# Nanobody design against a Bacillales helix-turn-helix protein

The target is a helix-turn-helix domain-containing protein from Bacillales.

Target sequence: MDKEFKLASQLLLLLDSEQRWFTLGEVEKSLHISDKTIRKLVEEIYRQLPATMTIDVSRGKGIFLQRDGRSTTVSEVLSSMFRQTIFYRFMHLLFINGQPYSMEELAEAMFMSTSSLKKLITQLNNHDLKPYKLRITYSTPAVKGNELNIRYFYWKLFGDAYEYT

Starting nanobody, numbered sequentially along the chain: QVQLVESGGGLVQAGGSLRLSCAASGFTLPVWRMEWYRQAPGKEREGVAFIYTDGHGTRYADSVKGRFTISRDNAKNTVYLQMNSLKPEDTAVYYCNVGTLDDPFSNNRYWGQGTQVTVSA

Structure prediction before any mutation:
């Protein structure tokens, strides 16, 4: 799973825990991240916010996540950020392909080198896919394994991405 | 330390009902999804149902849809599985698991001992 999604999700859930300003010091202490990282994550969250939410930054006050009443939850934002992850985008690309693509074609579609894409596949096979006894092949990348486990994996993937809406 | 404790299993006749519970503790990051799996003798572990902790959705395997209901109690970090109209094919050890925001798919690190469900004809 993408490190920036993890950190952005933690920040979003912290800011949502109370409707108040959180000082940069509180955030640094709670998440064990630097001010530079916090500012980068705020920008990433901001790009995914619906019109019913705002995130304000004040040098003296810190960070404040505001939302319009009870109409929107942070789960909508989490799903939007999840769709932007390399993890989701690659697994989705493998799902929608009607024909197996080469490593080179997939790397191009992902805006990655073939070397970086091979590293991603290795990480997925050793970590995210292993519990389901699934793997992605390297020569013509495709998800292999028990069909019920493939189906269950993609139900979770699409649930994380879309089910809230 | 992460702990998953399943309970509520037992022996029932076909057509009967059971309610499974799973308490989850020791996670350092928010739980995103709570999940049920089962493993019958000689078969691979398979997914049964899952629920999101904010209540935005549920999913069920086709074999249990309409008969099983997943629910949660976020205050207790607990997931439930209400199993109705049980069939002999539902006989398995039932496991819960969770997806956290840092690692929503690495379920193999957080397995409990499970709870046995046996459905007699």

Every structure and every rise or fall in binding described here is a computational prediction, unconfirmed by measurement.

## 1. D102S

What happens when D102S replaces an aspartate in the nanobody's CDR3 loop with a small, neutral serine?

Prediction: Computed binding goes down sharply. Asp102 rests against target Lys6, whereas the mutant has no reliable bound pose. Losing a negative charge beside that lysine may be the cause. The starting design remains the baseline.

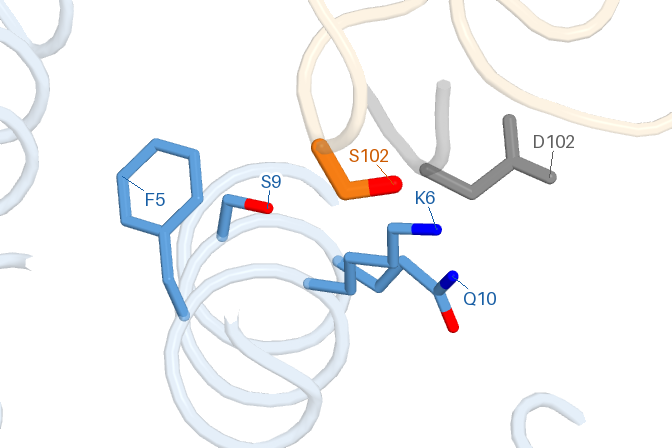
D102S is shown near target Lys6 and Gln10, with the old side chain gray, the new one orange and target residues blue. Only one of the repeated predictions is pictured each time, with dashes for its possible hydrogen bonds; some don't hold up in repeat predictions, and the text doesn't count them.

## 2. G47Y

How does the nanobody respond to G47Y, which puts an aromatic ring on a framework glycine?

Prediction: The modelled interaction gets much weaker. Gly47 only grazes target Tyr152, and with tyrosine the nanobody cannot be placed with confidence. There may be too little room for a ring, so glycine stays.

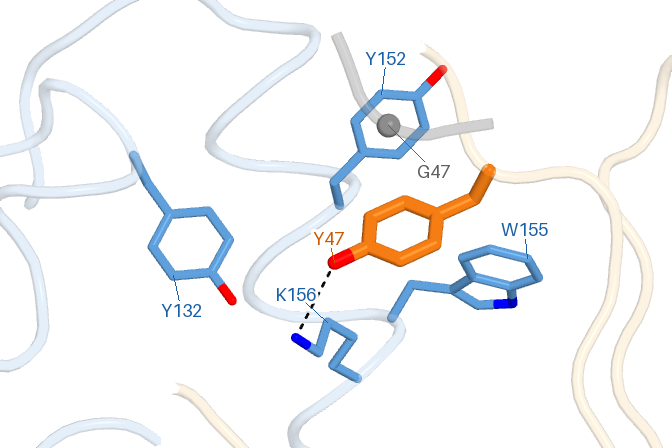
G47Y is shown with target Tyr132, Tyr152, Trp155 and Lys156.

## 3. P104H

What does P104H, a swap from proline to histidine in CDR3, do to the complex?

Prediction: It brings a large drop in computed binding. Pro104 lies against target Met1, and no convincing pose emerges with histidine. Proline restricts the backbone, so the swap may cost the loop a useful shape.

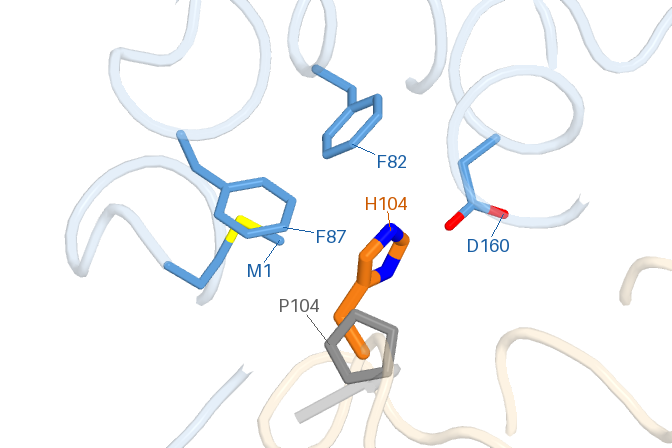
P104H appears with target Met1, Phe82, Phe87 and Asp160.

## 4. G47I

How does a branched aliphatic side chain fare in the framework, as in G47I?

Prediction: Computed binding falls far below the baseline. Glycine's light touch on target Tyr152 gives way to an uncertain pose. Since tyrosine and isoleucine both do poorly, this position probably needs either glycine's small size or its backbone freedom.

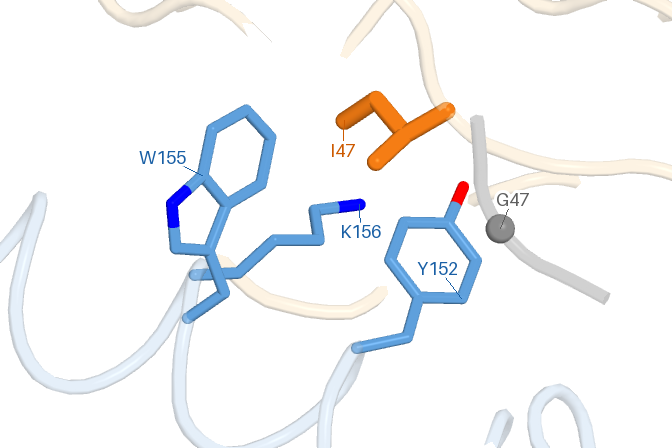
G47I is drawn beside target Tyr152, Trp155 and Lys156.

## 5. F50M

What follows when F50M trades a CDR2 phenylalanine for flexible methionine?

Prediction: The modelled interaction becomes far weaker. Phe50 nestles against Tyr152, Trp155 and Lys156 on a target helix, while the mutant finds no dependable pose. Methionine is also hydrophobic, which suggests that the flat ring's shape matters on this partly aromatic surface.

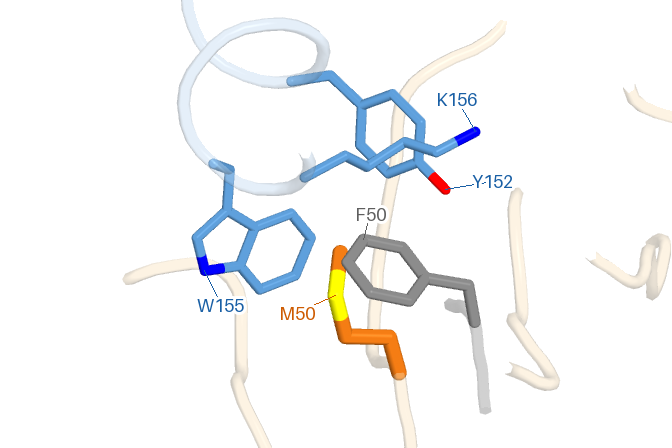
F50M is shown against target Tyr152, Trp155 and Lys156.

## 6. D103E

D103E lengthens an acidic CDR3 side chain by one carbon; what is the effect?

Prediction: Computed binding goes up, and this mutant becomes the baseline. Asp103 scarcely reaches target His127, but Glu103 lies against target Lys6 and forms a salt bridge with it. Elsewhere, nanobody Asn108 gains hydrogen bonds to target Tyr132 and Lys156, while nanobody Arg59 loses its salt bridge to target Glu163. The new charge pairing plausibly helps, though the shifts elsewhere may contribute too.

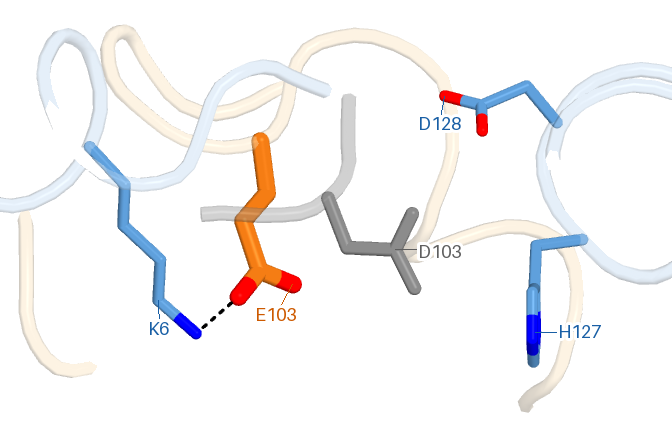
D103E appears with target Lys6, His127 and Asp128.

## 7. P104I

With Glu103 in place, what comes of P104I, which puts hydrophobic isoleucine next to it in CDR3?

Prediction: The modelled interaction weakens greatly. Proline still meets target Met1 in the baseline, but the mutant's placement is unreliable. Neither a polar ring nor a greasy branch substitutes for proline, consistent with a role in shaping the loop.

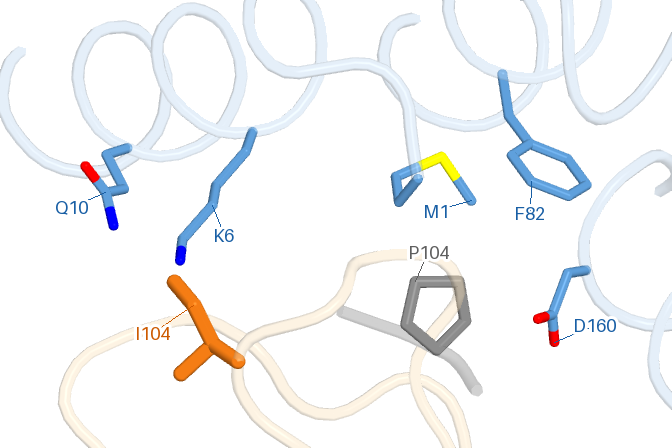
P104I is laid onto the earlier baseline's pose near target Met1, Lys6 and Phe82.

## 8. F50A

What if F50A trims the CDR2 ring back to a methyl group?

Prediction: Computed binding goes down. Ala50 still touches target Trp155 but gives up phenylalanine's packing against Tyr152 and Lys156. Hydrogen bonds also disappear between the nanobody's Ala49 backbone and target Tyr152, and between nanobody Tyr52 and the target's Lys156 backbone. A new contact from nanobody Leu101 to target Ser9 apparently cannot compensate.

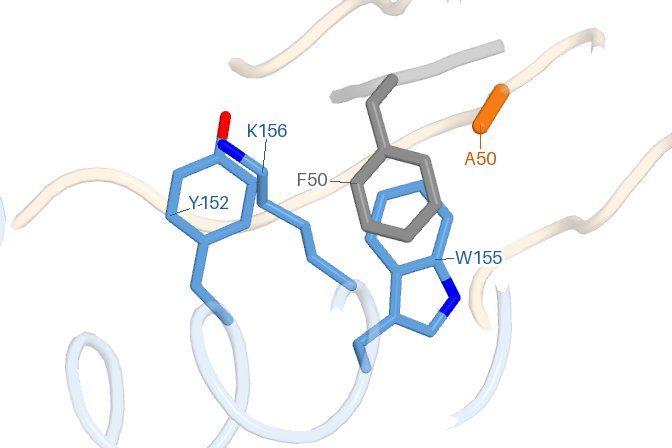
F50A is drawn with target Tyr152, Trp155 and Lys156.

## 9. V48A

Which way, if any, does V48A move the result by shrinking a framework valine?

Prediction: Computed binding drops steeply. Val48 only brushes target Tyr152, yet the mutant has no trustworthy pose. Direct contacts do not explain this; valine may support the nanobody's own fold beneath the binding surface.

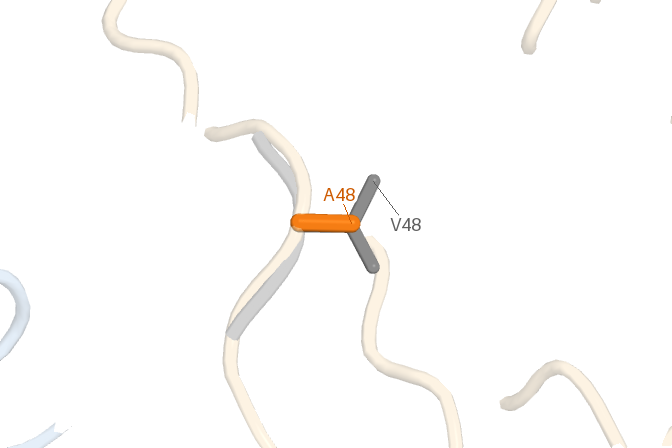
V48A is laid onto the earlier baseline's pose, with no target residue near enough to draw.

## 10. Y52Q

How does Y52Q, exchanging a CDR2 tyrosine for polar glutamine, turn out?

Prediction: The modelled interaction is much weaker. Tyr52 sits against target Gly159 and hydrogen-bonds to Asp160 and to the backbone of Lys156 and Asp160. Glutamine can form hydrogen bonds too, but yields no convincing complex. The rigid ring may be needed to hold a polar group in place.

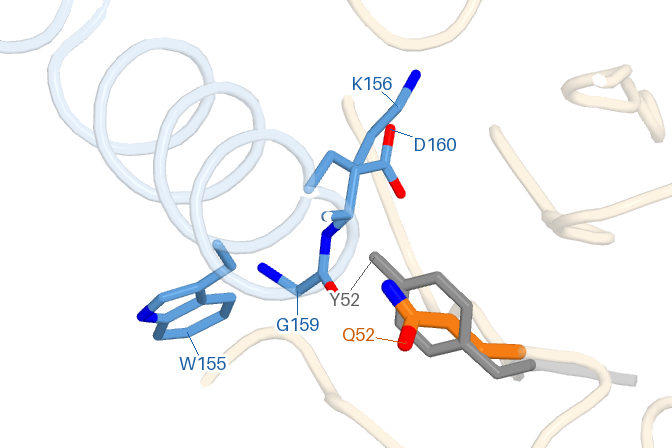
Y52Q is overlaid on the earlier baseline's pose beside target Lys156, Gly159 and Asp160.

## 11. N108S

What happens when N108S replaces a CDR3 amide with a shorter hydroxyl side chain?

Prediction: Computed binding goes down by a wide margin. Asn108 contacts target Pro131 and Tyr132 and hydrogen-bonds to Tyr132 and Lys156. Serine may be too short to span these partners, though the mutant's pose is too uncertain to tell.

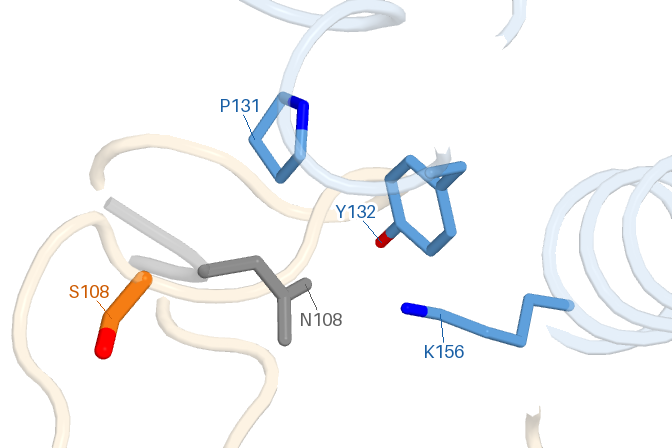
N108S is laid onto the earlier baseline's pose with target Pro131, Tyr132 and Lys156.

## 12. R109N

What is the effect of removing a positive charge from CDR3 with R109N?

Prediction: The modelled interaction gets stronger, and the swap joins D103E in the baseline. Arg109 only skims target Pro131, and Asn109 has no lasting target contact, so the benefit seems indirect. Nanobody Trp32 gains packing against target Phe5 and Phe82, and nanobody His56 forms a backbone-to-backbone hydrogen bond with target Tyr164. Meanwhile, nanobody Asn108 loses its bond to target Lys156.

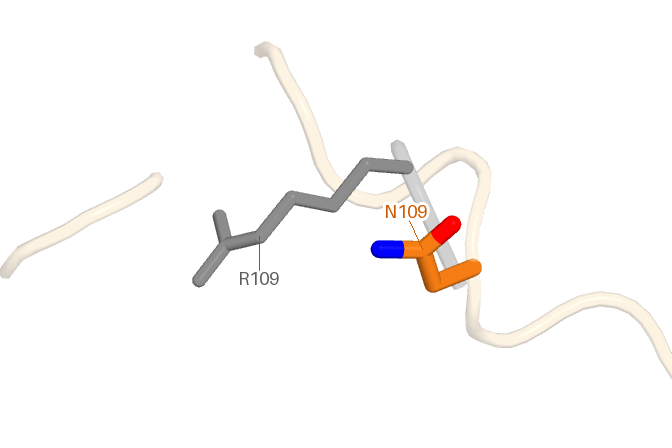
R109N is shown with no target residue close enough to draw.

## 13. F50L

How does leucine, bulky but not aromatic, fare in CDR2 as F50L?

Prediction: Computed binding falls sharply. Leu50 keeps contact with target Trp155 but loses Tyr152 and Lys156. Despite some new CDR3 contacts, nanobody Trp32 also parts from target Phe5 and Phe82. Methionine, alanine and leucine all fall short of their baselines, suggesting that this patch prefers an aromatic face to hydrophobicity alone.

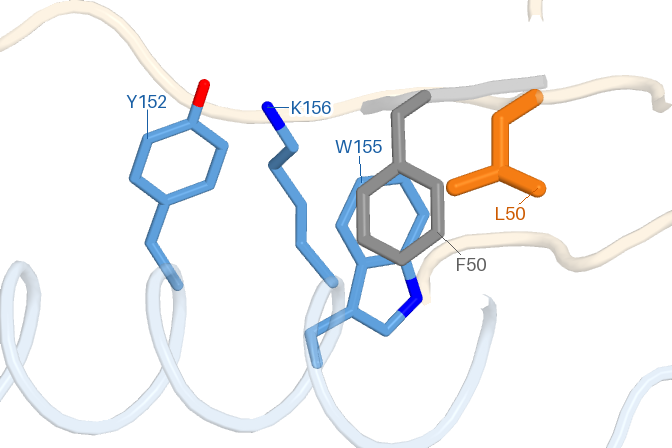
F50L appears beside target Tyr152, Trp155 and Lys156.

## 14. L101R

What results when L101R turns a hydrophobic CDR3 residue into a long, positively charged one?

Prediction: Computed binding rises, and L101R is carried forward with D103E/R109N. Leu101 touches target Leu13 and Leu78. Arg101 keeps the Leu78 contact, lies against Ser75, and hydrogen-bonds to Ser75, its backbone and Ser79. Arginine seems to suit this helix by combining a nonpolar stem with a tip rich in hydrogen-bond donors.

Nanobody Gly55 and His56 also gain bonds to the target backbone at Tyr164 and Tyr162, respectively, while CDR1 gives up some packing.

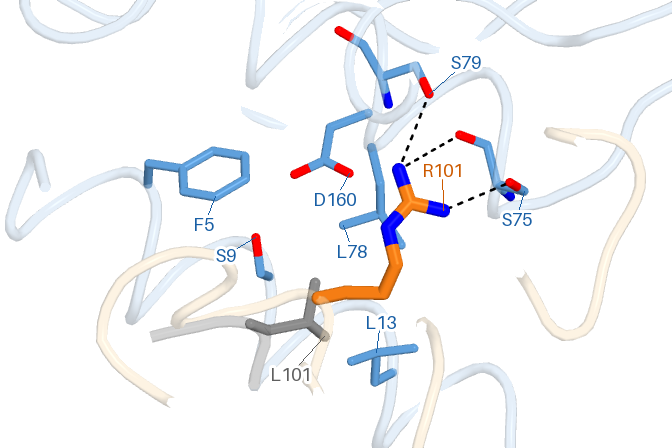
L101R is shown with target Leu13, Ser75, Leu78 and Ser79.

## 15. R101K

What changes when R101K carries the same CDR3 charge on a lysine?

Prediction: The modelled interaction gets far weaker. Lys101 still lies against target Ser75 and Leu78 and hydrogen-bonds to Ser75, but lacks arginine's bonds to Ser79 and the Ser75 backbone. Nanobody Asp54 also loses its bond to target Ser75 and sits near the like charge of target Glu163. Arginine's branched tip therefore appears to matter beyond its charge.

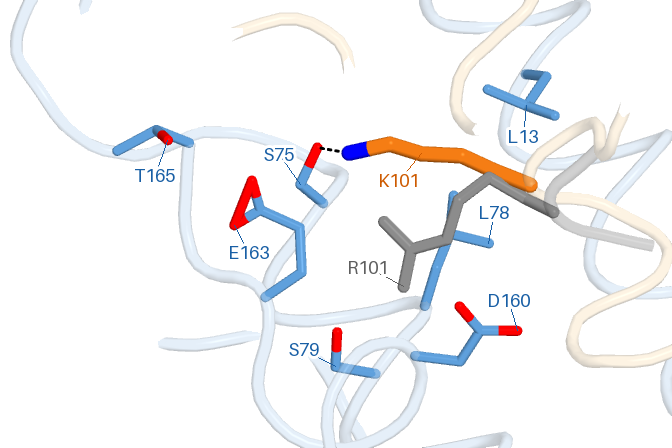
R101K is drawn with target Ser75, Leu78, Ser79 and Glu163.

## 16. Y52H

How does the complex respond to Y52H, which gives CDR2 a smaller polar ring?

Prediction: Computed binding goes down steeply. In this baseline, Tyr52 covers target Gly159 and Asp160 and hydrogen-bonds to the latter's side chain and backbone. Histidine, like glutamine, leaves no reliable pose, perhaps because neither matches the reach of tyrosine's hydroxyl.

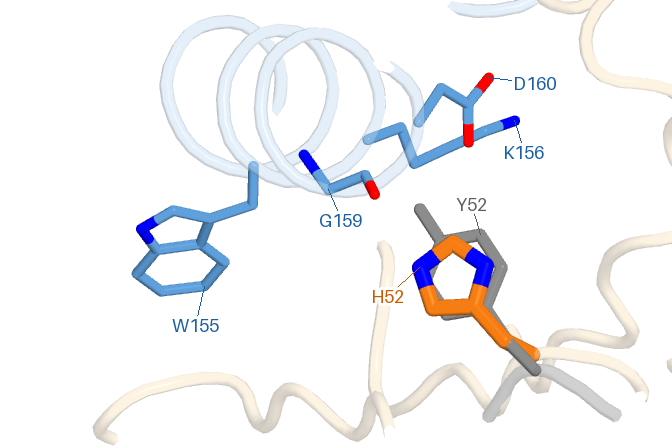
Y52H is overlaid on the earlier baseline's pose near target Trp155, Gly159 and Asp160.

## 17. D102N

D102N keeps a CDR3 side chain's size and removes its charge; what follows?

Prediction: The modelled interaction weakens greatly. Asp102 contacts target Lys6 and Gln10 and hydrogen-bonds to Gln10. Asn102 touches both, along with target Ser9, but lacks that bond. Nanobody Glu44, Asp54 and Gly55 lose hydrogen bonds as well. Together with the serine mutant, this points to a need for the carboxylate.

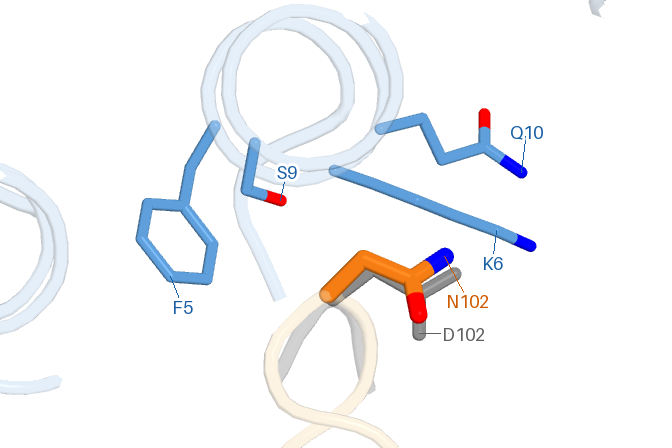
D102N appears with target Phe5, Lys6, Ser9 and Gln10.

## 18. E103D

What happens when E103D restores the original CDR3 aspartate in the present baseline?

Prediction: Computed binding is essentially unchanged, and the baseline keeps Glu103. Asp103 now makes the same packing contact and salt bridge with target Lys6, although it lies near the like charge of target Asp128. Elsewhere, some hydrogen bonds are lost while nanobody Arg101 gains a salt bridge to target Glu163. Glutamate's earlier advantage seems to depend on context, since either acid can now reach the lysine.

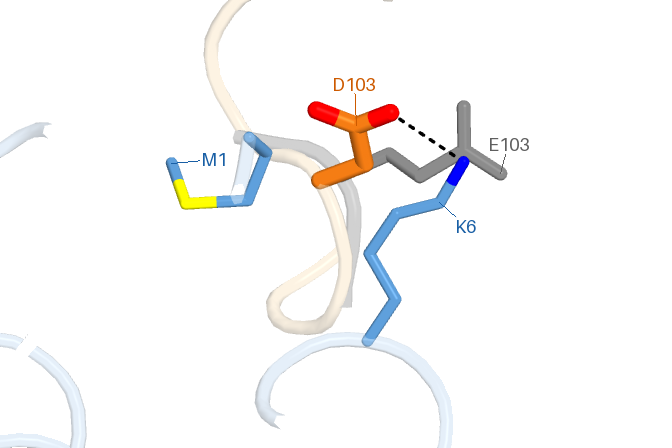
E103D is shown beside target Met1 and Lys6.

## The resulting design and what the target favors

The best design overall carries L101R/D103E/R109N. Its computed binding is far stronger than the starting nanobody's, and its interface is predicted with confidence.

Final sequence: QVQLVESGGGLVQAGGSLRLSCAASGFTLPVWRMEWYRQAPGKEREGVAFIYTDGHGTRYADSVKGRFTISRDNAKNTVYLQMNSLKPEDTAVYYCNVGTRDEPFSNNNYWGQGTQVTVSA

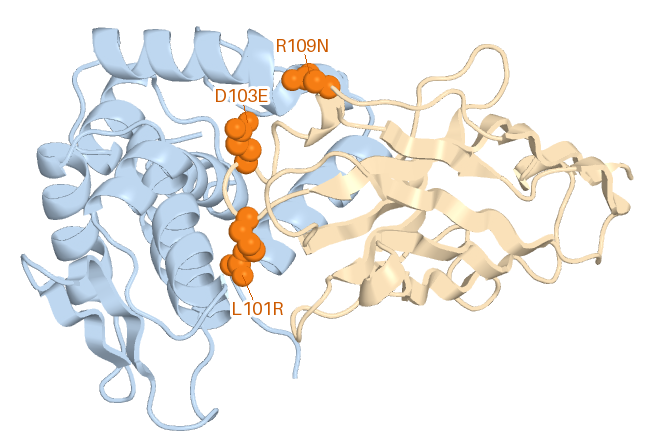
The whole final complex shows the target in pale blue and the nanobody in pale orange, with the L101R/D103E/R109N side chains as orange spheres.

The predictions favor aromatic CDR2 residues against the target helix running through Tyr152 to Asp160. Nanobody Phe50 covers target Tyr152, Trp155 and Lys156, while nanobody Tyr52 hydrogen-bonds to target Asp160. Around them, nanobody Arg33 and Glu35 form salt bridges with target Asp160 and Lys156, respectively, and nanobody Phe105 occupies a largely hydrophobic patch, though no mutant tests these surrounding residues.

In CDR3, the models prefer arginine at 101 for bonding to target Ser75 and Ser79, aspartate at 102 beside target Lys6 and Gln10, and an acid at 103 that can pair with Lys6. They also favor keeping Pro104 and Asn108, and choosing asparagine over arginine at 109, although neither asparagine is a steady contact in the final complex.

The swaps to avoid, by these predictions, add bulk at nanobody Gly47, shrink Val48 or neutralize Asp102. Even seemingly conservative replacements, such as leucine for Phe50, histidine for Tyr52 or lysine for Arg101, make the modelled interaction much weaker.